A methionine set in a helix, between two leucines in the folded site, was among the hydrophobic residues that the starting nanobody met on its target, a bacterial type II toxin-antitoxin system toxin of the RelE/ParE family. All structures and effects on binding described here were estimates from structure prediction, not measurements.

Target sequence: MSRAYEVEFELSAMKALRRIRRADQQRILRAAHALGDDPRPDGCKKLTGAEGYRVRVGNYRIVYLVEDAVRIVTVTRIGHRREVYDR

Starting nanobody sequence: QVQLQESGGGLVQAGDSLRLSCTTSGSTDNILGMGWFRQAPGEEREFGASIFIGGYTIYADSVKGRFTISRDNAKNTVYLQMNSLKAEDTAVYYCAAELARLSSGVRSERYWGQGTQVTVSS

Predicted starting complex, target first:
């Protein structure tokens, strides 16, 4: 089964991912790579005032860009739903 | 500047097992995942398996159930355990490192090893 889009991560998103517990890392990575098959899945939301989309994975959000012409999804940010813990 | 060193290829019989190794060195901090691709003569390089930070793995359908990718972080080494080999698995196997994008507008870098030949005879 081949992916329709390549999935890439910006360095800041990868660094955020490294600080997240392993079980949540796996769920987030599974969801991010699923964007390669369908970059606009049910439940995604277009960002307001910025380019890109977000999807929820448990208590986390994946923020990403879609470049349809070159078929690339870029994960730009991974953050906790409530950023009170992120100082 | 990531260097990849593959080993473990060879000539085996159908049904045999073989374990490939890939050791990384250099600037490894930005590596999101490691994987194995393969290329048979006259064909395009095809995805086989990848392992990402956190232990998440992806397999191509053609190898799922027969191949297992794993990682030893202490040795900076990724392994591909290949069981129940078939003639169709004959190919040059390439280790690949997928790095995160360093900045907006720059594509992520993918580094390749030199390849190791796996030949499966009947």

Numbering ran sequentially along each chain, not by an antibody scheme. The methionine, target Met14, lay against binder Leu32 in CDR1 and Ala100 in CDR3. CDR2 covered the helical surface from target Leu17 to His33, while CDR3 followed the strand bearing target Glu6, Glu8 and Phe9. Each variant was built on the running best, initially the starting design, and compared with it.

Val106Arg replaced a CDR3 valine that had no stable contact with the target. Bearing this substitution, the binder was predicted to bind more strongly, and it became the running best. The arginine only grazed target Glu8, and binder Arg101 stopped packing on target Phe9. A positive charge may have suited the acidic strand, but the contacts did not explain the gain.

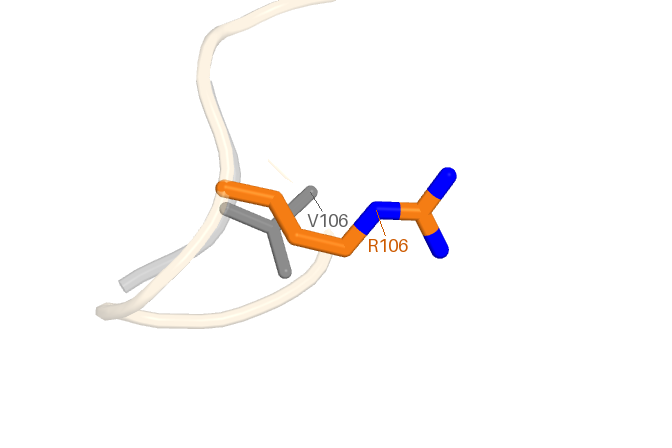
Val106Arg, with no target residue near enough to draw; close-ups show old side chains in gray, new ones in orange and target residues in blue. Here and below, any dashes link polar atoms that lie close in one sampled model; the description keeps to bonds found in a majority of the models.

Phe52Tyr/Gly55Asp altered CDR2, where the phenylalanine rested on target His33 and the glycine brushed target Arg22 and Gln26. The modelled complex was tighter, and both substitutions were carried forward. Tyr52 stayed on His33, Asp55 formed a salt bridge with Arg22, and binder Ile53 reached target Gln25. Added contact along the helix plausibly helped, although neither substitution was tested alone.

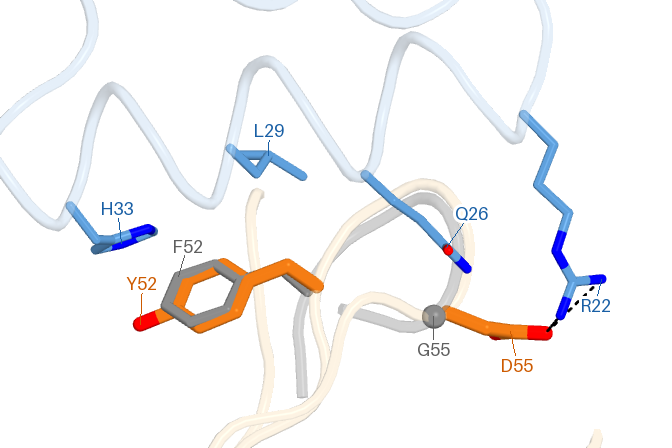
Phe52Tyr/Gly55Asp with target Arg22, Gln26, Leu29 and His33.

Asp29Ser/Gly33Ser/Glu98Phe/Gly105Ala spanned CDR1 and CDR3. Asp29 had a backbone hydrogen bond to target Arg18, Glu98 skimmed target Val7, and neither glycine engaged the target. The predicted effect on binding was positive, and all four were retained. Ser29 kept the backbone bond, while the other new residues made no lasting contact. Binder Tyr52 moved from target His33 to Leu29, and binder Ile31 and Ile53 lost their respective holds on target Arg18 and Gln25. An indirect effect on loop shape was possible, but could not be assigned to any one substitution.

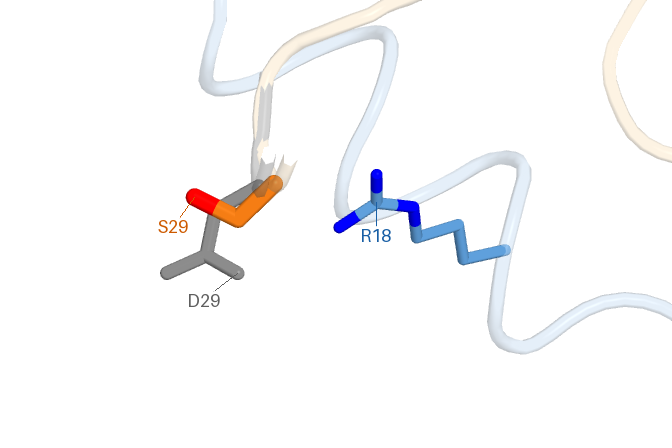
Asp29Ser with target Arg18.

Leu102Pro/Ser103Arg changed a CDR3 leucine lying against target Leu11 and a serine with no partner. Predicted binding moved in neither direction, so the running best stood. Pro102 scarcely reached Leu11, and Arg103 lightly touched target Glu10 and Ser12, suggesting that this stretch contributed little.

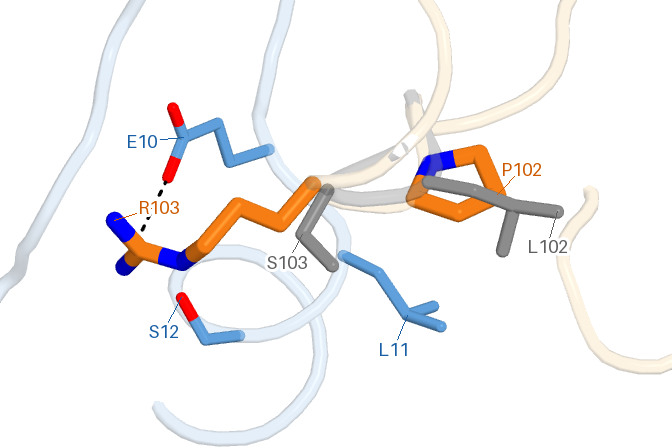
Leu102Pro/Ser103Arg with target Glu10, Leu11 and Ser12.

Ile53Asp replaced the CDR2 residue that packed against target Leu17. In silico, it lowered affinity sharply and was discarded. Asp53 formed a salt bridge with target Arg18 but gave up Leu17. The ion pair probably could not repay the cost of losing hydrophobic packing and placing a carboxylate beside a nonpolar patch.

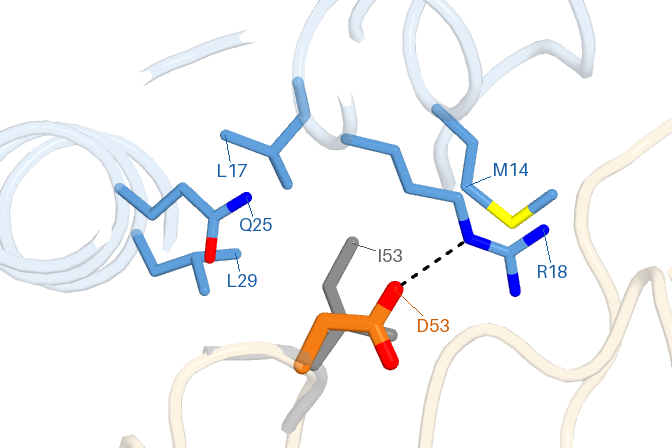
Ile53Asp with target Met14, Leu17, Arg18, Gln25 and Leu29.

Ser103Arg was then tried alone, at a CDR3 position with no steady target contact. The variant was predicted to associate about as readily as the running best and was not adopted. The arginine found no stable partner either, and binder Leu102 slipped off target Leu11 at no evident cost.

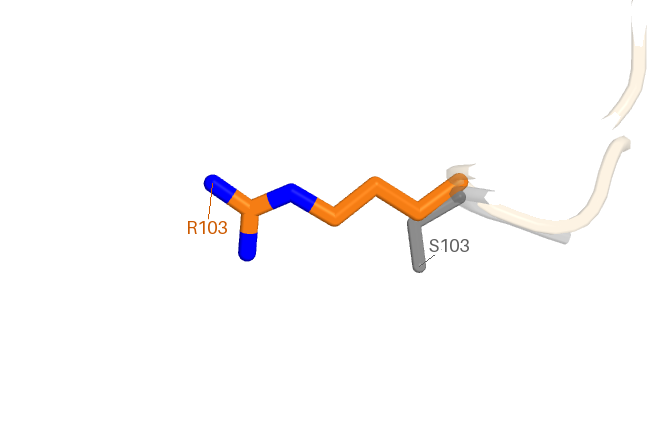
Ser103Arg, with no target residue close enough to be drawn.

Ile53Leu/Tyr56Phe/Ile58Asn/Ser108Thr changed three CDR2 residues, which respectively contacted target Leu17, the Gln26/Leu29/Arg30 patch and His33, and a CDR3 serine hydrogen-bonded to target Glu8. With these substitutions, the binder was expected to bind less strongly, and they were dropped. Leu53 spread onto target Met14 and Arg18, Phe56 exchanged Gln26 for His33, and Asn58 hydrogen-bonded to His33. Thr108 touched Glu8 without hydrogen bonds, and binder Arg107 left target Ile72. The weakened grip on the strands may have outweighed the gains.

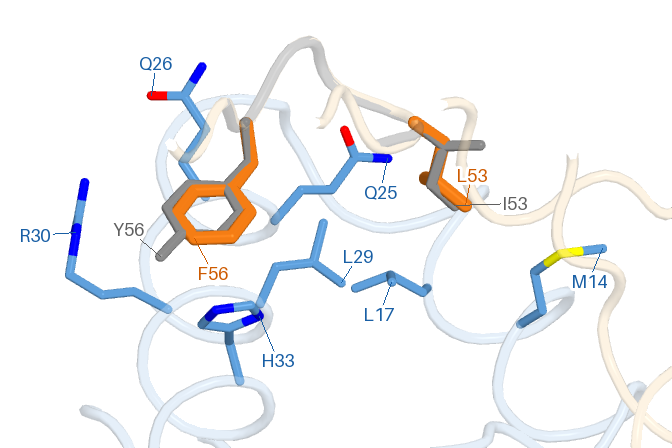
Tyr56Phe and Ile53Leu with target Met14, Leu17, Gln26, Leu29, Arg30 and His33.

Asn30Val/Leu32Gly/Ile53Leu/Ser108Arg involved all three loops. Asn30 had rested on target Leu11, Leu32 on Phe9 and Met14, and Ile53 on Leu17, while Ser108 bonded to Glu8. The computed complex was far looser, and the variant was rejected. The pose shifted: Val30 and Gly32 made only glancing contacts, and Leu53 extended to target Phe9 and Met14. Arg108 paired with Glu8, but binder Asp55 lost its bridge to target Arg22. Removing the Leu32 side chain may have left a gap that drove the rearrangement.

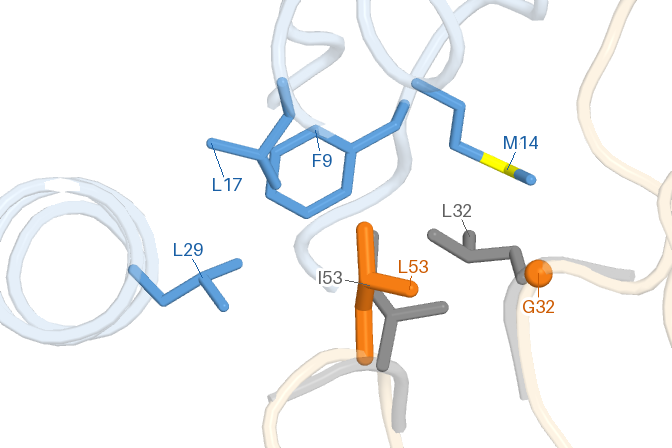
Ile53Leu and Leu32Gly with target Phe9, Met14, Leu17 and Leu29, the old binder laid onto the new pose.

In Ile31Arg/Leu32Ile/Ile53Val/Arg110Glu, the original Ile31 lay loosely by target Met14 and Arg18, Leu32 and Ile53 covered the hydrophobic patch, and Arg110 formed a salt bridge with target Glu6. The predicted effect was strongly negative, and none was kept. Arg31 made a backbone bond to Arg18, and Ile32 and Val53 preserved the hydrophobic contacts, but Glu110 disengaged. Charge reversal near the acidic strand was a likely contributor, though it was not isolated.

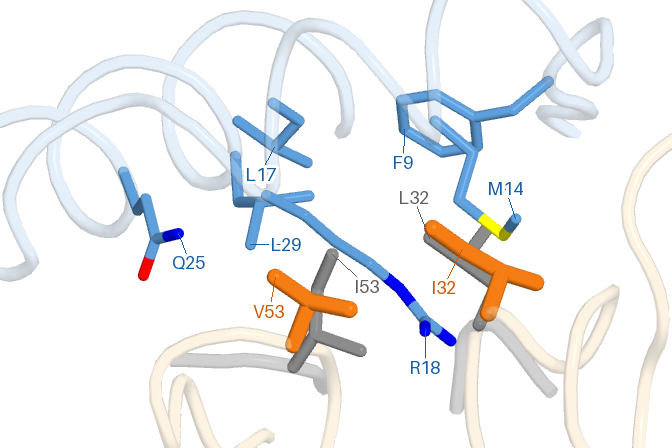
Ile53Val and Leu32Ile with target Phe9, Met14, Leu17, Arg18 and Leu29.

Ile31Phe/Gly54Leu/Ile58Leu/Ala100Val altered the loosely engaged Ile31, a glycine whose backbone bonded to target Arg22 and Gln26, the isoleucine on target His33, and the alanine against target Leu11 and Met14. Predicted binding moved steeply downward, leaving the running best in place. Phe31 remained peripheral, and Leu58 and Val100 kept their predecessors' partners. Leu54 reached target Gln25 but lost the Arg22 bond, while binder Asn30 and Ile53 left target Leu11 and Leu17, respectively. Extra bulk at positions 54 and 100 may have displaced these neighbors.

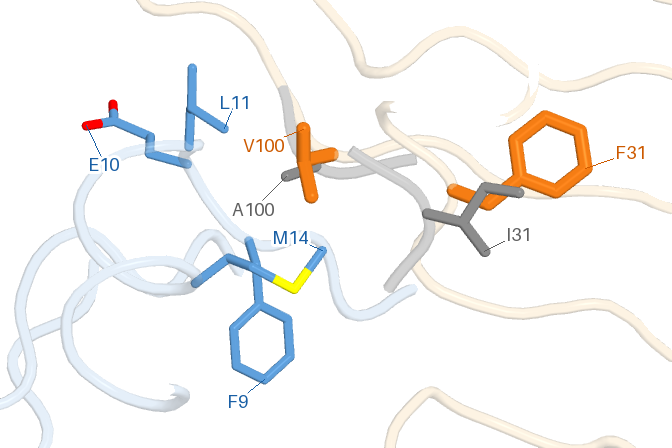
Ala100Val and Ile31Phe with target Phe9, Glu10, Leu11 and Met14.

Tyr56Leu replaced the CDR2 ring lying across target Gln26, Leu29 and Arg30. The models indicated lower affinity, and the tyrosine was retained. Leucine touched the same residues, so lost partners did not account for the result. The broader tyrosine may simply have covered this surface better.

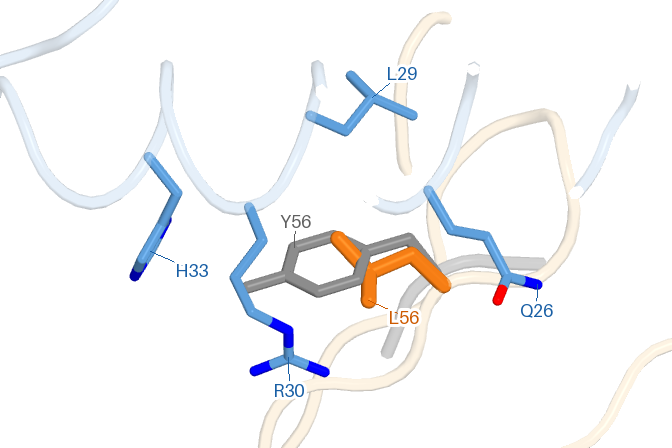
Tyr56Leu with target Gln26, Leu29, Arg30 and His33.

Ala100Ile enlarged the CDR3 side chain facing target Leu11 and Met14. This variant was predicted to associate less readily and was set aside. Ile100 added contact with target Glu10, but binder Asn30 and Leu102 both left Leu11, and binder Arg101 lost its backbone bond to it. The branched side chain apparently propped the loop away from the target.

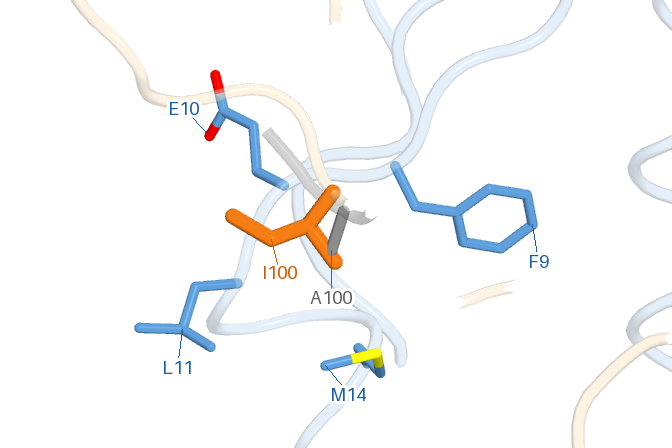
Ala100Ile with target Phe9, Glu10, Leu11 and Met14.

Asp55Tyr exchanged the CDR2 residue salt-bridged to target Arg22. Bearing it, the binder had essentially unchanged predicted strength, and Asp55 stayed. Tyrosine still packed on Arg22, although the bridge and the backbone bond from binder Gly54 to Arg22 disappeared. Contact with the arginine therefore seemed not to require a negative charge.

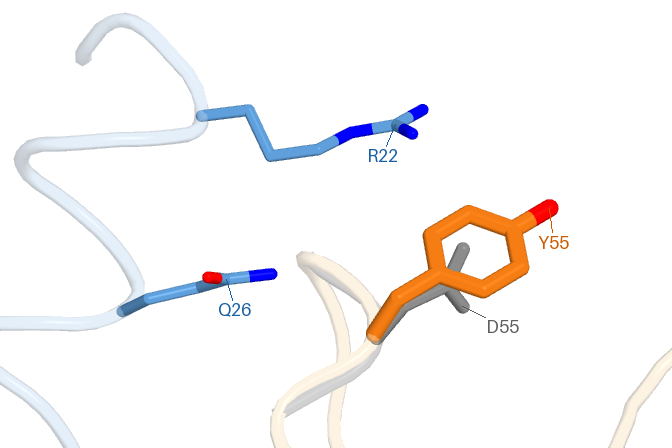
Asp55Tyr with target Arg22 and Gln26.

Leu32Tyr/Ile53Met/Ile58Tyr/Ser108Lys placed larger residues at the contacts with target Phe9 and Met14, Leu17, His33 and Glu8, respectively. The modelled complex was looser, and the variant was not taken forward. Those contacts persisted, Met53 also reached target Met14 and Arg18, and Lys108 bridged to target Glu6. However, the serine's hydrogen bonds to Glu8 vanished and binder Arg107 left target Ile72, again suggesting a poorer fit along the strands.

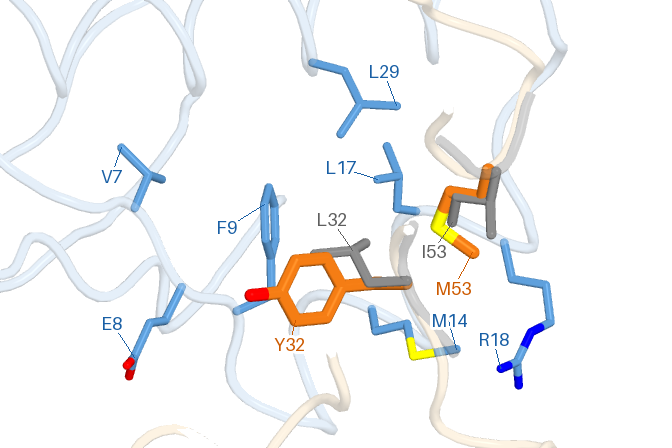
Ile53Met and Leu32Tyr with target Phe9, Met14, Leu17, Arg18 and Leu29.

Gly54Phe/Arg110Asn changed the glycine bonded to target Arg22 and Gln26 and the arginine paired with target Glu6. The computed effect on binding was negative, and both were discarded. Phe54 lost the Arg22 bond and settled on target Leu17, Arg18 and Gln25, apparently displacing binder Ile53 from Leu17. Asn110 had no steady partner. Either change could have been responsible.

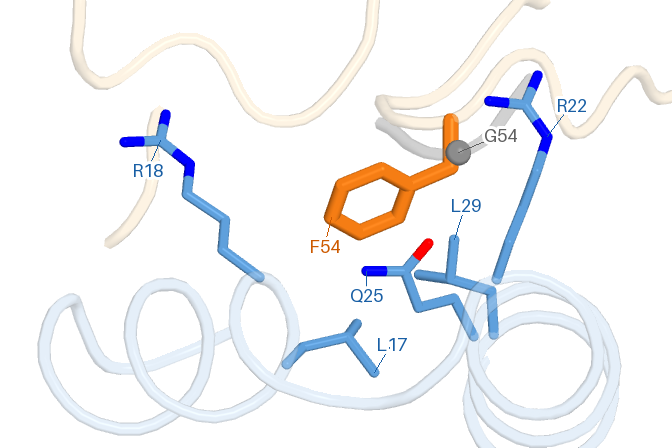
Gly54Phe with target Leu17, Arg18, Arg22, Gln25 and Leu29.

Leu102Glu put a charge in place of the CDR3 leucine on target Leu11. Predicted binding stayed about level, and the running best was unchanged. Glutamate made only faint contact with Leu11, supporting the inference that this packing was dispensable.

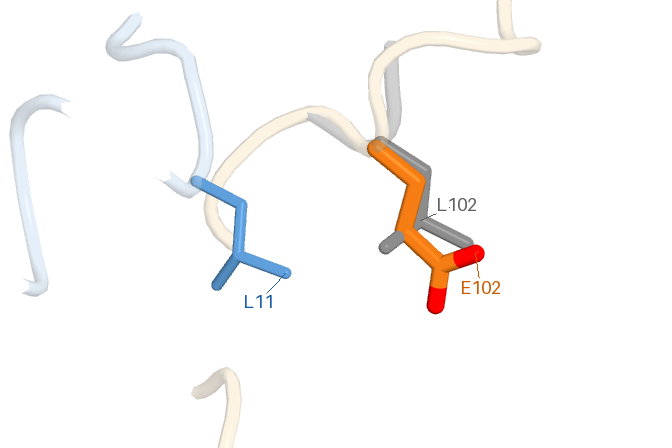
Leu102Glu with target Leu11.

Arg101Phe replaced a CDR3 residue that formed a salt bridge with target Glu10 and main-chain hydrogen bonds with target Phe9 and Leu11. In silico, affinity fell, so the arginine was kept. Phenylalanine preserved the main-chain bonds and packed on target Glu8, Phe9, Glu10 and Thr74, but the bridge was gone and binder Ser108 lost a hydrogen bond to Glu8. This acidic surface appeared to favor charge pairing over wider nonpolar contact.

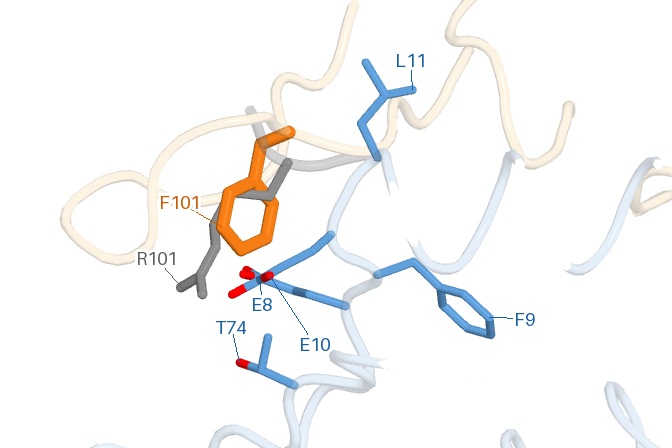
Arg101Phe with target Glu8, Phe9, Glu10, Leu11 and Thr74.

Leu32Phe/Tyr56Leu/Ile58Arg/Ser108Ala altered the leucine on target Phe9 and Met14, the tyrosine and isoleucine on the helix from target Gln26 to His33, and the serine bonded to target Glu8. The variant was expected to associate less readily and was rejected. Phe32 extended to target Leu17 and Leu29, and Arg58 stayed on His33, but Leu56 lost Gln26 and Ala108 lacked the side-chain bond to Glu8. Because Tyr56Leu was unfavorable alone, the other substitutions could not be judged.

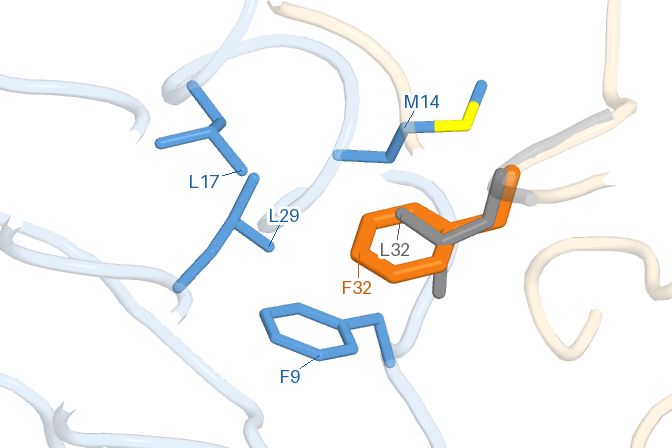
Leu32Phe with target Phe9, Met14, Leu17 and Leu29.

Tyr56Glu/Ala100Arg introduced charges in place of the ring on target Gln26, Leu29 and Arg30 and the methyl group against target Leu11 and Met14. The binder bearing them was predicted to bind far less strongly and was discarded. No reliable binding arrangement emerged, so new contacts could not be described. Both sites had been sensitive to single substitutions, and charged side chains probably fitted their hydrophobic partners poorly.

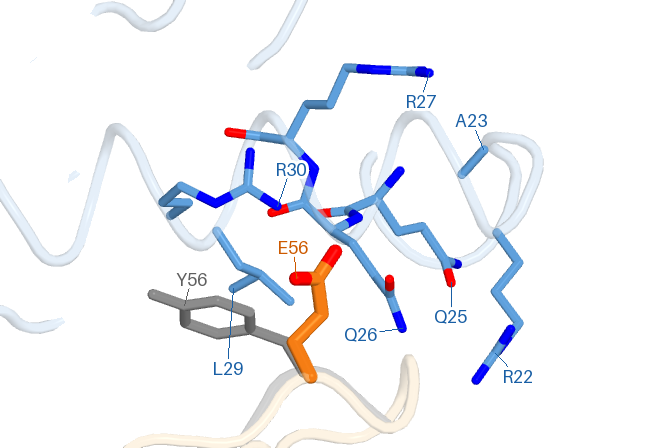
Tyr56Glu, laid onto the earlier design's pose, with target Arg22, Gln26, Leu29 and Arg30.

The best design overall came from the third variant and carried Asp29Ser/Gly33Ser/Phe52Tyr/Gly55Asp/Glu98Phe/Gly105Ala/Val106Arg. It was predicted to bind far better than the starting nanobody, with a confidently modelled interface.

Final nanobody sequence: QVQLQESGGGLVQAGDSLRLSCTTSGSTSNILSMGWFRQAPGEEREFGASIYIGDYTIYADSVKGRFTISRDNAKNTVYLQMNSLKAEDTAVYYCAAFLARLSSARRSERYWGQGTQVTVSS

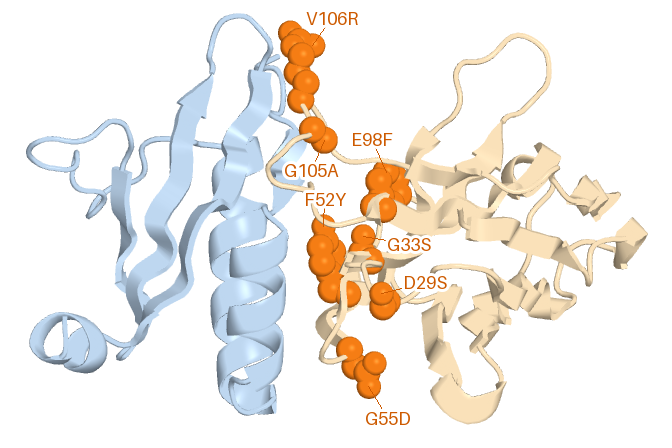
The final complex, with the target in pale blue, the binder in pale orange and side chains differing from the start as orange spheres.

The predictions favored a binder that fitted the hydrophobic helical surface closely and met the acidic strand with basic and hydrogen-bonding residues. Single substitutions supported hydrophobic Ile53 against target Leu17, aromatic Tyr56 across target Gln26, Leu29 and Arg30, small Ala100 against target Leu11 and Met14, and positive Arg101 beside target Glu10. Arginine was also preferred to valine at binder position 106. Combined substitutions gave weaker support for keeping Leu32 on target Phe9 and Met14, Gly54 free of bulk, Ile58 on target His33, Ser108 bonded to target Glu8 and Arg110 paired with target Glu6. Binder positions 55, 102 and 103 tolerated the replacements tried. The models disfavored charge on the hydrophobic patches, bulk where the loops approached closely, and loss of polar pairing along the strand, even when such changes brought new contacts.